# Nanobody variants against a Bartonella DUF1330 protein

The nanobody covered a helical surface of a DUF1330 domain-containing protein from an unclassified Bartonella, where aromatic and aliphatic side chains lay among polar and charged ones. Every structure and outcome described here was computed, and nothing about binding was measured.

Target sequence, possibly one domain of the protein: MQDTSLIVENKLAYFVAEFWLNDLEPMQTYSSQVLATLIPFNGKLIVRNNQTVPLEGESLANAAIVILEFPSMQHAKNWYYSEAYQKIIPLRHKAGKTNAYLVEGLTLPSS

Starting nanobody: QVQLVESGGGLVQAGDSLTLSCAASGRTSSVLAYGWFRQHPGKEREFVASIVLDVDRTYYADSVKGRFTISRDDVKNMVYLQMNSLKPEDTAVYYCAAMERGGIIKDPEYYKYWGQGTQVTVSS

Here is the predicted structure of the unmutated complex.
């Protein structure tokens, strides 16, 4: 293929989620399986934390924050709609309420 | 604000083929996936097939895999369901549906827009 890396910028993508836990059992099952679903898509868990420091605006009080990193938006989408991940989404929905988004990062020099 | 209109249903014999069409109009740029669902008399709608636009992937219920093919024409905003080797148990009203936000592809609850349905009857 010709130089698609010069045309297709080196932009990472992020799955960002806010999660309010209601039922621990399905969440434990989901958590035990989700990391394996990331591997074929080179996804990385970079944030999973319910200890946030509120600064401004309406609070995400009691929400856990999850951030997954992918090599590109296409990798992130391929993961979300993969058969493996689609099978476990119901466990996350049974475990609690989620707001989730995909967002493209910037093409910044790594440092 | 997506409108969906199915067509192509009818009466066929077991073993026959049939193509269903779904014309999409309105704010089709907001659609993430199109799906086909079917409803047997007295039962809830069940998943048949889906195409996810951003990743160009298709999904099928086990009962139709290998016999049915979903496809899309982006220019015409058409979604098709090619149904081959039809069986009497395929008799149902078939619905086209559209998903606007992410969700569970095989779950009808996550599809916001629905057509009126087209009857497919397969006689033995």
């Amino acid at each position: 293929m010709q130089d698609t890396s010069l045309i297709v910028e080196n932009k990472l993508a992020y799955f960002v989620a806010e999660f309010w836990l209601n039922d621990l059992e399905p969440m434990q099952t989901y958590s035990s399986q989700v990391l394996a679903t990331l591997i074929p898509f080179n996804g990385k868990l970079i944030v999973r934390n319910n200890q946030t420091v509120p600064l401004e605006g309406e609070s995400l009080a009691n929400a856990a924050i999850v951030i997954l990193e992918f090599p590109s938006m296409q990798h992130a989408k391929n993961w979300y709609y993969s058969e493996a991940y689609q099978k476990i989404i119901p466990l996350r929905h049974k475990a609690g309420k989620t707001n989730a988004y995909l967002v493209e990062g910037l093409t910044l020099p790594s440092s | 604000q997506v409108q969906l209109v199915e067509s192509g249903g009818g009466l066929v014999q077991a073993g026959d083929s049939l193509t269903l069409s779904c014309a999409a109009s309105g704010r089709t740029s907001s659609v993430l996936a199109y799906g086909w669902f079917r409803q047997h008399p007295g039962k809830e709608r069940e998943f048949v097939a889906s195409i996810v636009l951003d990743v160009d992937r298709t999904y099928y219920a086990d009962s139709v895999k290998g016999r049915f093919t979903i496809s899309r024409d982006d220019v015409k905003n058409m979604v098709y369901l090619q149904m081959n080797s039809l069986k009497p148990e395929d008799t149902a009203v078939y619905y086209c549906a559209a998903m606007e936000r992410g969700g569970i592809i095989k779950d009808p609850e996550y599809y916001k827009y629905w057509g009126q349905g087209t009857q497919v009857t397969v006689s033995s």

Residues are numbered sequentially along each chain, without an antibody numbering scheme. In the starting model, the binder's CDR2 lay against target Q74, K77, N78 and Y81, while CDR3 met target Y80, Y81, Q86, I89, P90 and H93. Each variant was built from and compared with the reference, meaning the best design up to that point. All replacements were in the binder.

## V52T/Y110V

V52 in CDR2 rested against target Y81, and Y110 in CDR3 both leaned on and hydrogen-bonded to target H93. Replacing them with threonine and valine was strongly disfavored by the calculation. No reliable binding mode emerged. Threonine put a hydroxyl into a nonpolar contact, and valine lacked tyrosine's reach and hydrogen bonding, so either replacement could have been responsible.

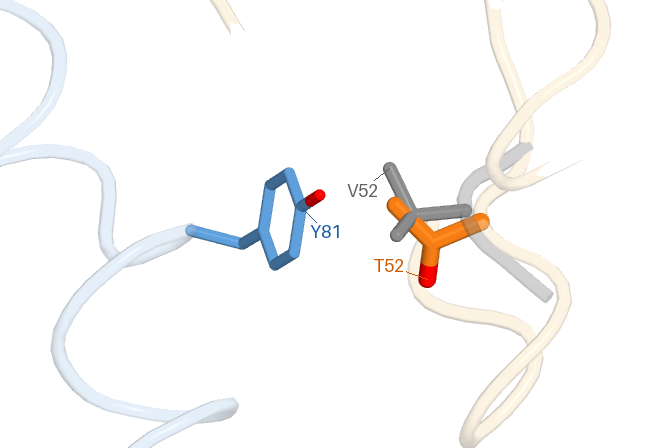
V52T near target Y81, with the variant laid onto the reference pose; in the close-ups, the old side chain is gray, the new one orange and target residues blue. Only one of the repeated predictions is pictured each time, with dashes for its possible hydrogen bonds; some don't hold up in repeat predictions, and the text doesn't count them.

## Y59R/Y110F

Y59 in CDR2 formed a hydrogen bond to the backbone of target Y81, and Y110 formed one to target H93. With arginine and phenylalanine in their places, the variant underperformed in silico. Its position on the target was uncertain. Losing the hydroxyl at 110 or adding a long, charged side chain at 59 may have hurt, but the two effects could not be separated.

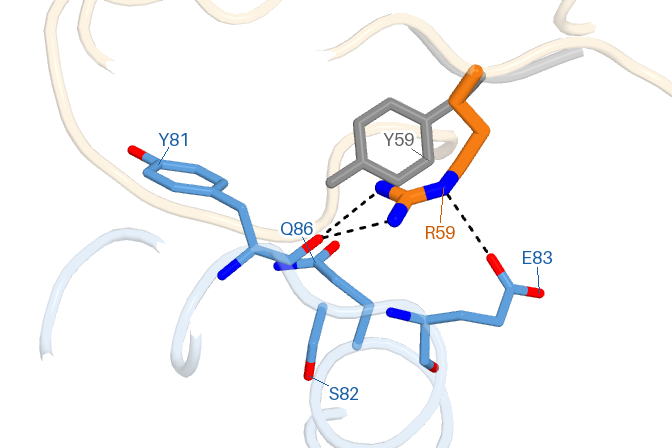
Y59R with target Y81, S82, E83 and Q86.

## V55H

V55 in CDR2 nestled against target K77, N78 and Y81. Histidine here was expected to reduce affinity sharply, and the model failed to settle on a complex. Valine probably suited the nonpolar stem of the lysine and the face of the tyrosine better than a larger, polar ring could.

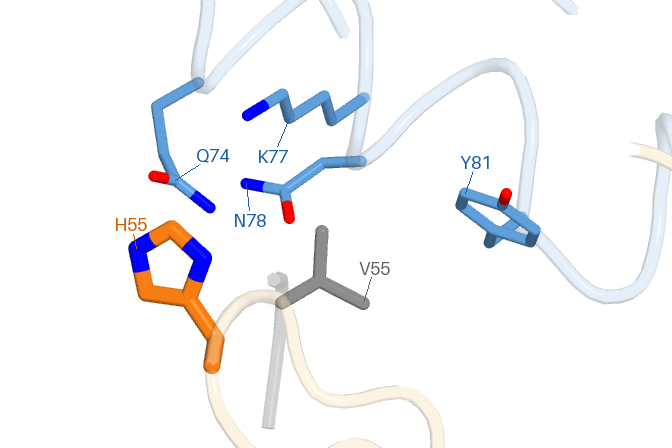
V55H laid onto the reference pose, beside target Q74, K77, N78 and Y81.

## I105M/Y110K

I105 in CDR3 lay against target Y81 and Q86 and made a backbone hydrogen bond to Q86, while Y110 held target H93. The calculation disfavored the methionine and lysine pair. The nanobody adopted a different pose, in which M105 touched target L21, N22 and L24 and formed a backbone-to-backbone hydrogen bond with N22. K110 found no consistent partner. Changing both CDR3 contacts may have loosened the hold on the original site, though neither replacement could be blamed individually.

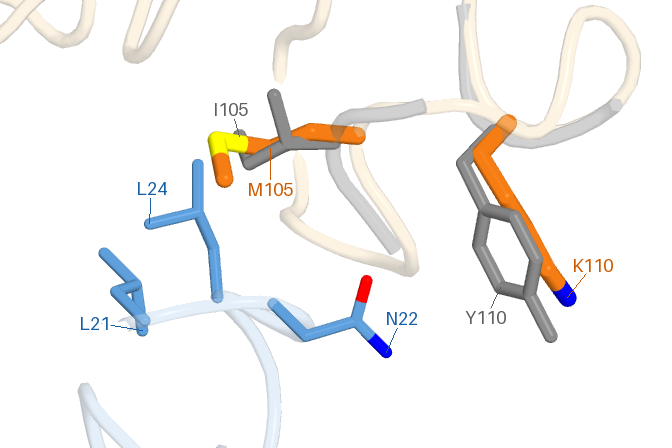
I105M/Y110K with target L21, N22 and L24, the reference binder laid onto the variant's pose.

## V52F

This variant exchanged V52, which sat against target Y81, for phenylalanine. It underperformed in silico by a wide margin and yielded no trustworthy pose. An aromatic partner for Y81 was chemically plausible, but a space filled by valine was probably too small for the ring.

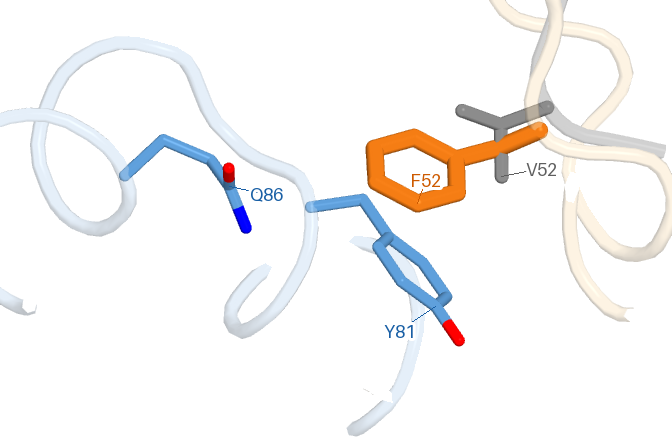
V52F with target Y81 and Q86.

## I104F

I104 in CDR3 covered a nonpolar patch formed by target I89 and P90. Phenylalanine at this position was expected to reduce affinity. F104 still reached P90 but lost I89, suggesting that a flat, rigid ring fitted the patch less well than a branched aliphatic group.

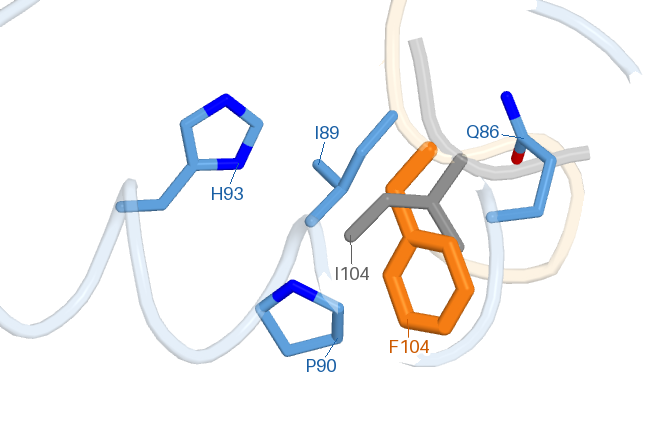
I104F beside target Q86, I89, P90 and H93.

## R57F

R57 in CDR2 only grazed target Y81, S82 and E83. Its replacement by phenylalanine was heavily disfavored by the calculation, and the binder could not be placed with confidence. Such light contacts did not explain so large a loss. Arginine may have offered a useful charge near E83 or supported the loop's shape.

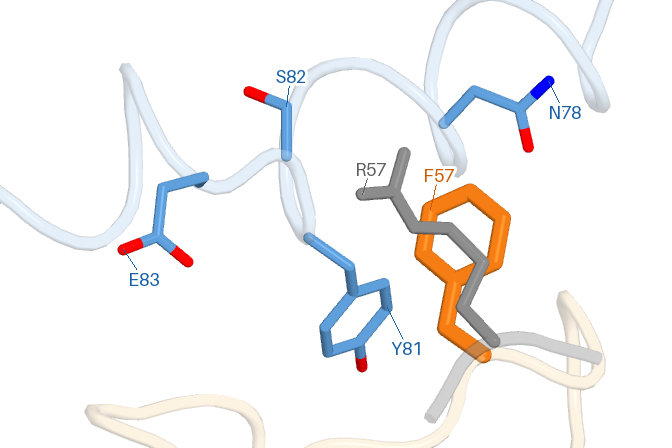
R57F with target N78, Y81, S82 and E83.

## Y59N

Here asparagine replaced Y59, the tyrosine bonded to the backbone of target Y81. Predicted affinity was essentially unchanged, and the reference was retained. The shorter N59 only brushed Y81. Elsewhere, binder V55 gained contact with target Q74 and binder R57 with Y81, while D54 stopped resting against target K77 and V55 against Y81. The tyrosine's hydrogen bond appeared dispensable, perhaps because CDR2 could redistribute its contacts.

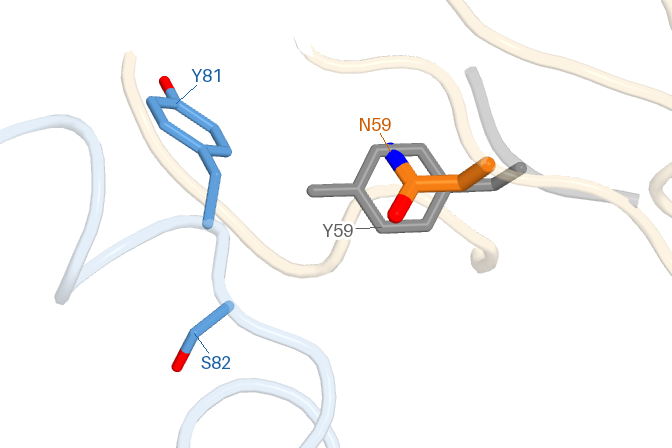
Y59N near target Y81 and S82.

## L32Y

L32 in CDR1 had only marginal contact with target Y81. The tyrosine variant underperformed in silico. Y32 remained just as peripheral, so the added ring earned no new interaction, and the contacts gave no clear reason for the decline.

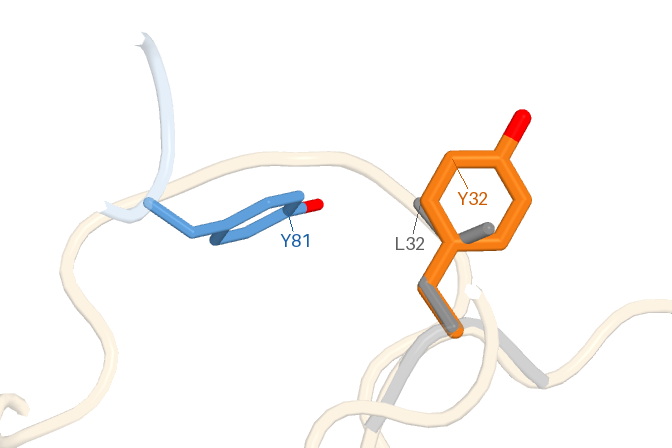
L32Y and target Y81.

## G103T

G103 in CDR3 hydrogen-bonded through its backbone to target Y80 and Q86. The calculation disfavored threonine and produced no dependable pose for it. Glycine allows close approach and backbone angles that a β-branched residue adopts poorly, and the loop may have needed either property to make those bonds.

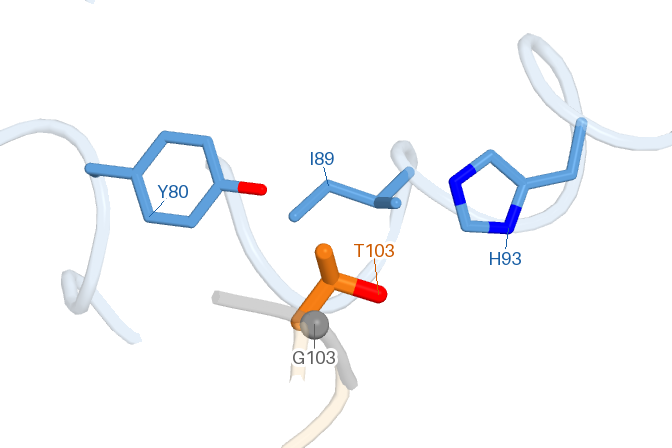
G103T with target Y80, I89 and H93.

## I104W

Tryptophan took the place of I104 over target I89 and P90. This replacement was expected to reduce affinity. W104 touched both target residues, so a lost contact was not the explanation. Together with the phenylalanine result, it suggested that aromatic bulk sat awkwardly on this patch.

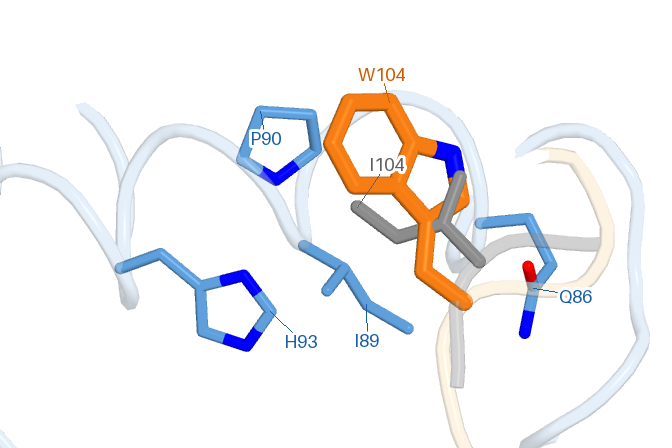
I104W beside target Q86, I89, P90 and H93.

## G102Y

G102 in CDR3 skimmed target Y80 and Y81. With tyrosine there, the design underperformed severely in silico, leaving no credible arrangement of the two chains. Glycine's sparse contacts did not necessarily mean free space: a ring may have collided with the target tyrosines or distorted the loop leading into G103.

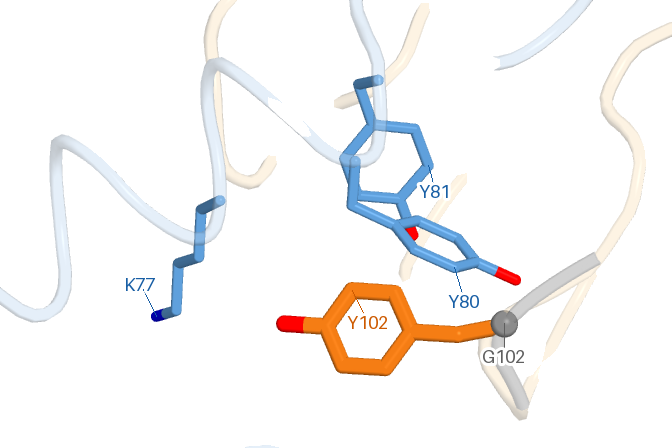
G102Y with target K77, Y80 and Y81.

## L32K

L32, on the fringe of the interface by target Y81, was changed to lysine. The variant outperformed the reference in silico and took its place. K32 still made only glancing contact with Y81, so the gain had no evident source at the interface. A flexible, charged side chain may have suited this edge better than leucine or tyrosine.

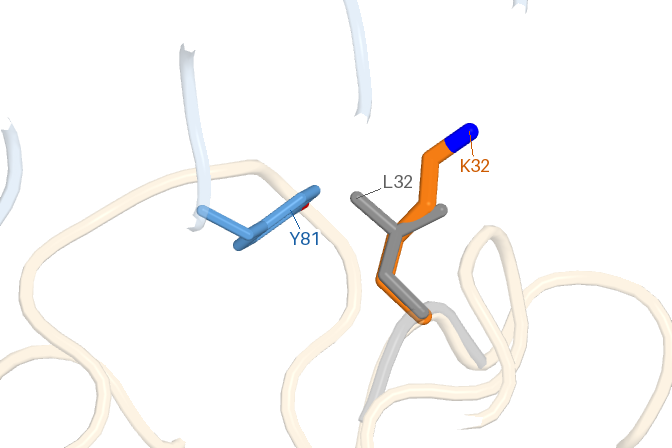
L32K and target Y81.

## V52F/D54E

V52 touched target Y81. Its CDR2 neighbor D54 lay against target K77, formed a salt bridge with it and made a backbone hydrogen bond to target Q74. Introducing phenylalanine and glutamate into the L32K reference was expected to reduce affinity greatly. The pose was left unresolved. Because V52F alone had already caused a large predicted loss, little could be learned about lengthening the acidic side chain at 54.

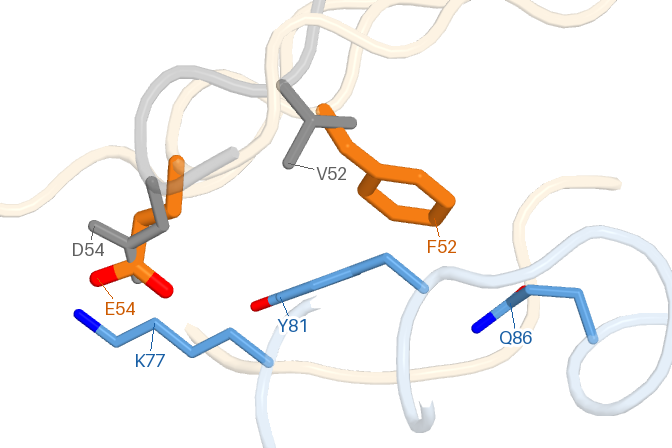
V52F/D54E with target K77, Y81 and Q86.

## I104V

I104, against target I89 and P90, was shortened to valine. The calculation favored this replacement, and L32K/I104V became the reference. V104 kept both contacts with one carbon fewer. Since both aromatic replacements had done worse than isoleucine, the likely lesson was that a compact, branched side chain let CDR3 sit more comfortably on the patch.

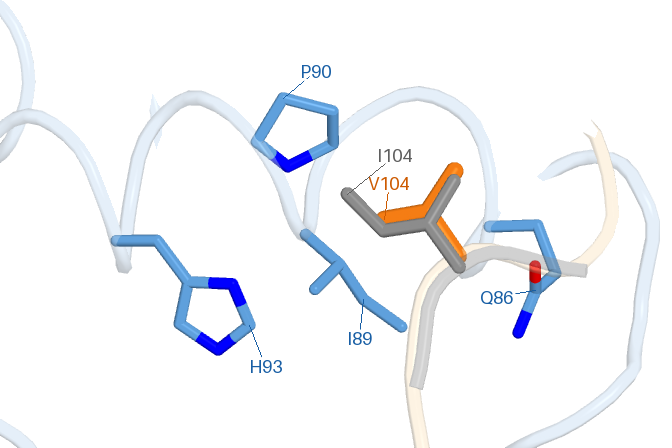
I104V beside target Q86, I89, P90 and H93.

## G102W

Tryptophan was placed at G102, which lightly touched target Y80 and Y81. The expected reduction in affinity was large, and the reference stayed as it was. As with tyrosine, no convincing complex was found, reinforcing the inference that this part of the loop could not accommodate a large ring.

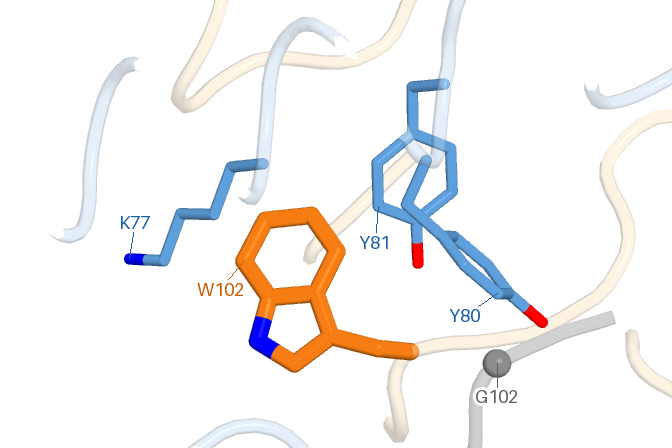
G102W with target K77, Y80 and Y81.

## V31T/I105H

V31 in CDR1 had no persistent contact with the target. I105 rested against target Y81 and Q86, with a backbone hydrogen bond to Q86. Threonine and histidine at these positions were expected to enhance affinity, and both were carried forward.

T31 stayed clear of the target, while H105 kept both interactions with Q86 but no longer lay against Y81. Binder D54 gained contact with Y81 and binder Y110 with target I89, and the bond from Y59 to the Y81 backbone disappeared. A polar ring may have suited the glutamine, or threonine may have helped CDR1 indirectly. Neither replacement was tested alone.

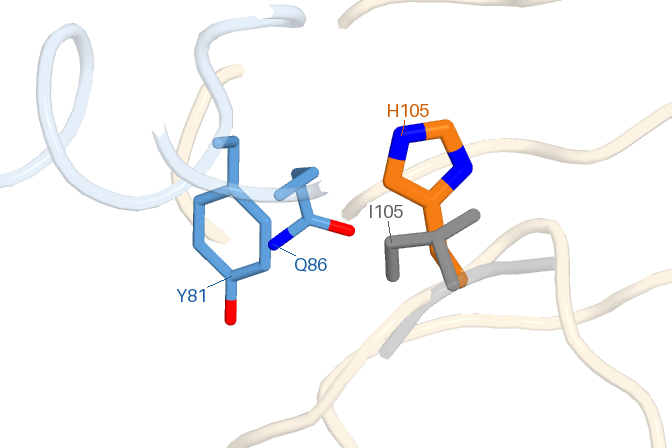
I105H with target Y81 and Q86.

## The resulting design

The best design overall was V31T/L32K/I104V/I105H, which far outperformed the starting nanobody in silico and had a confidently predicted interface.

Final sequence: QVQLVESGGGLVQAGDSLTLSCAASGRTSSTKAYGWFRQHPGKEREFVASIVLDVDRTYYADSVKGRFTISRDDVKNMVYLQMNSLKPEDTAVYYCAAMERGGVHKDPEYYKYWGQGTQVTVSS

In CDR2, V52 rested against target Y81, and D54 and V55 each lay against target K77 and Y81. D54 also hydrogen-bonded to Y81, although its starting salt bridge to K77 and bond to Q74 were no longer seen. In CDR3, the G103 backbone bonded to target Y80 and Q86, V104 covered I89 and P90, and H105 held Q86. Y110 touched target I89 and H93 and kept its hydrogen bond to H93.

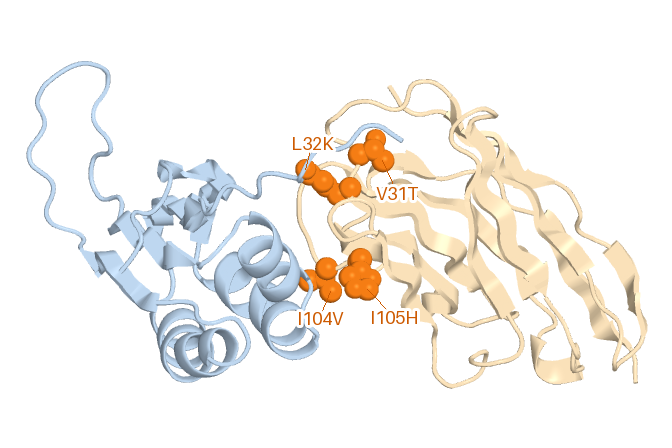
The final complex, with the target pale blue, the binder pale orange and side chains that differ from the start shown as orange spheres.

## What the predictions favored for this target

The predictions favored compact nonpolar side chains on this helical surface: valine at binder 52 and 55 around target K77 and Y81, and valine at 104 over target I89 and P90. They also favored keeping glycine at 102 and 103, where the CDR3 backbone approached target Y80 and Q86. Aspartate at 54 and tyrosine at 110 carried hydrogen bonds in the best model, though neither was varied alone. At 105, the backbone bond to Q86 persisted with isoleucine or histidine, the latter favored in combination with T31. Toward the edges, lysine was preferred at 32 and arginine was worth keeping at 57, while 59 tolerated asparagine.

The clearest thing to avoid was added aromatic bulk. New rings at 32, 52, 55, 57, 102 and 104 were all disfavored by the calculation, even where the original residue hardly reached the target.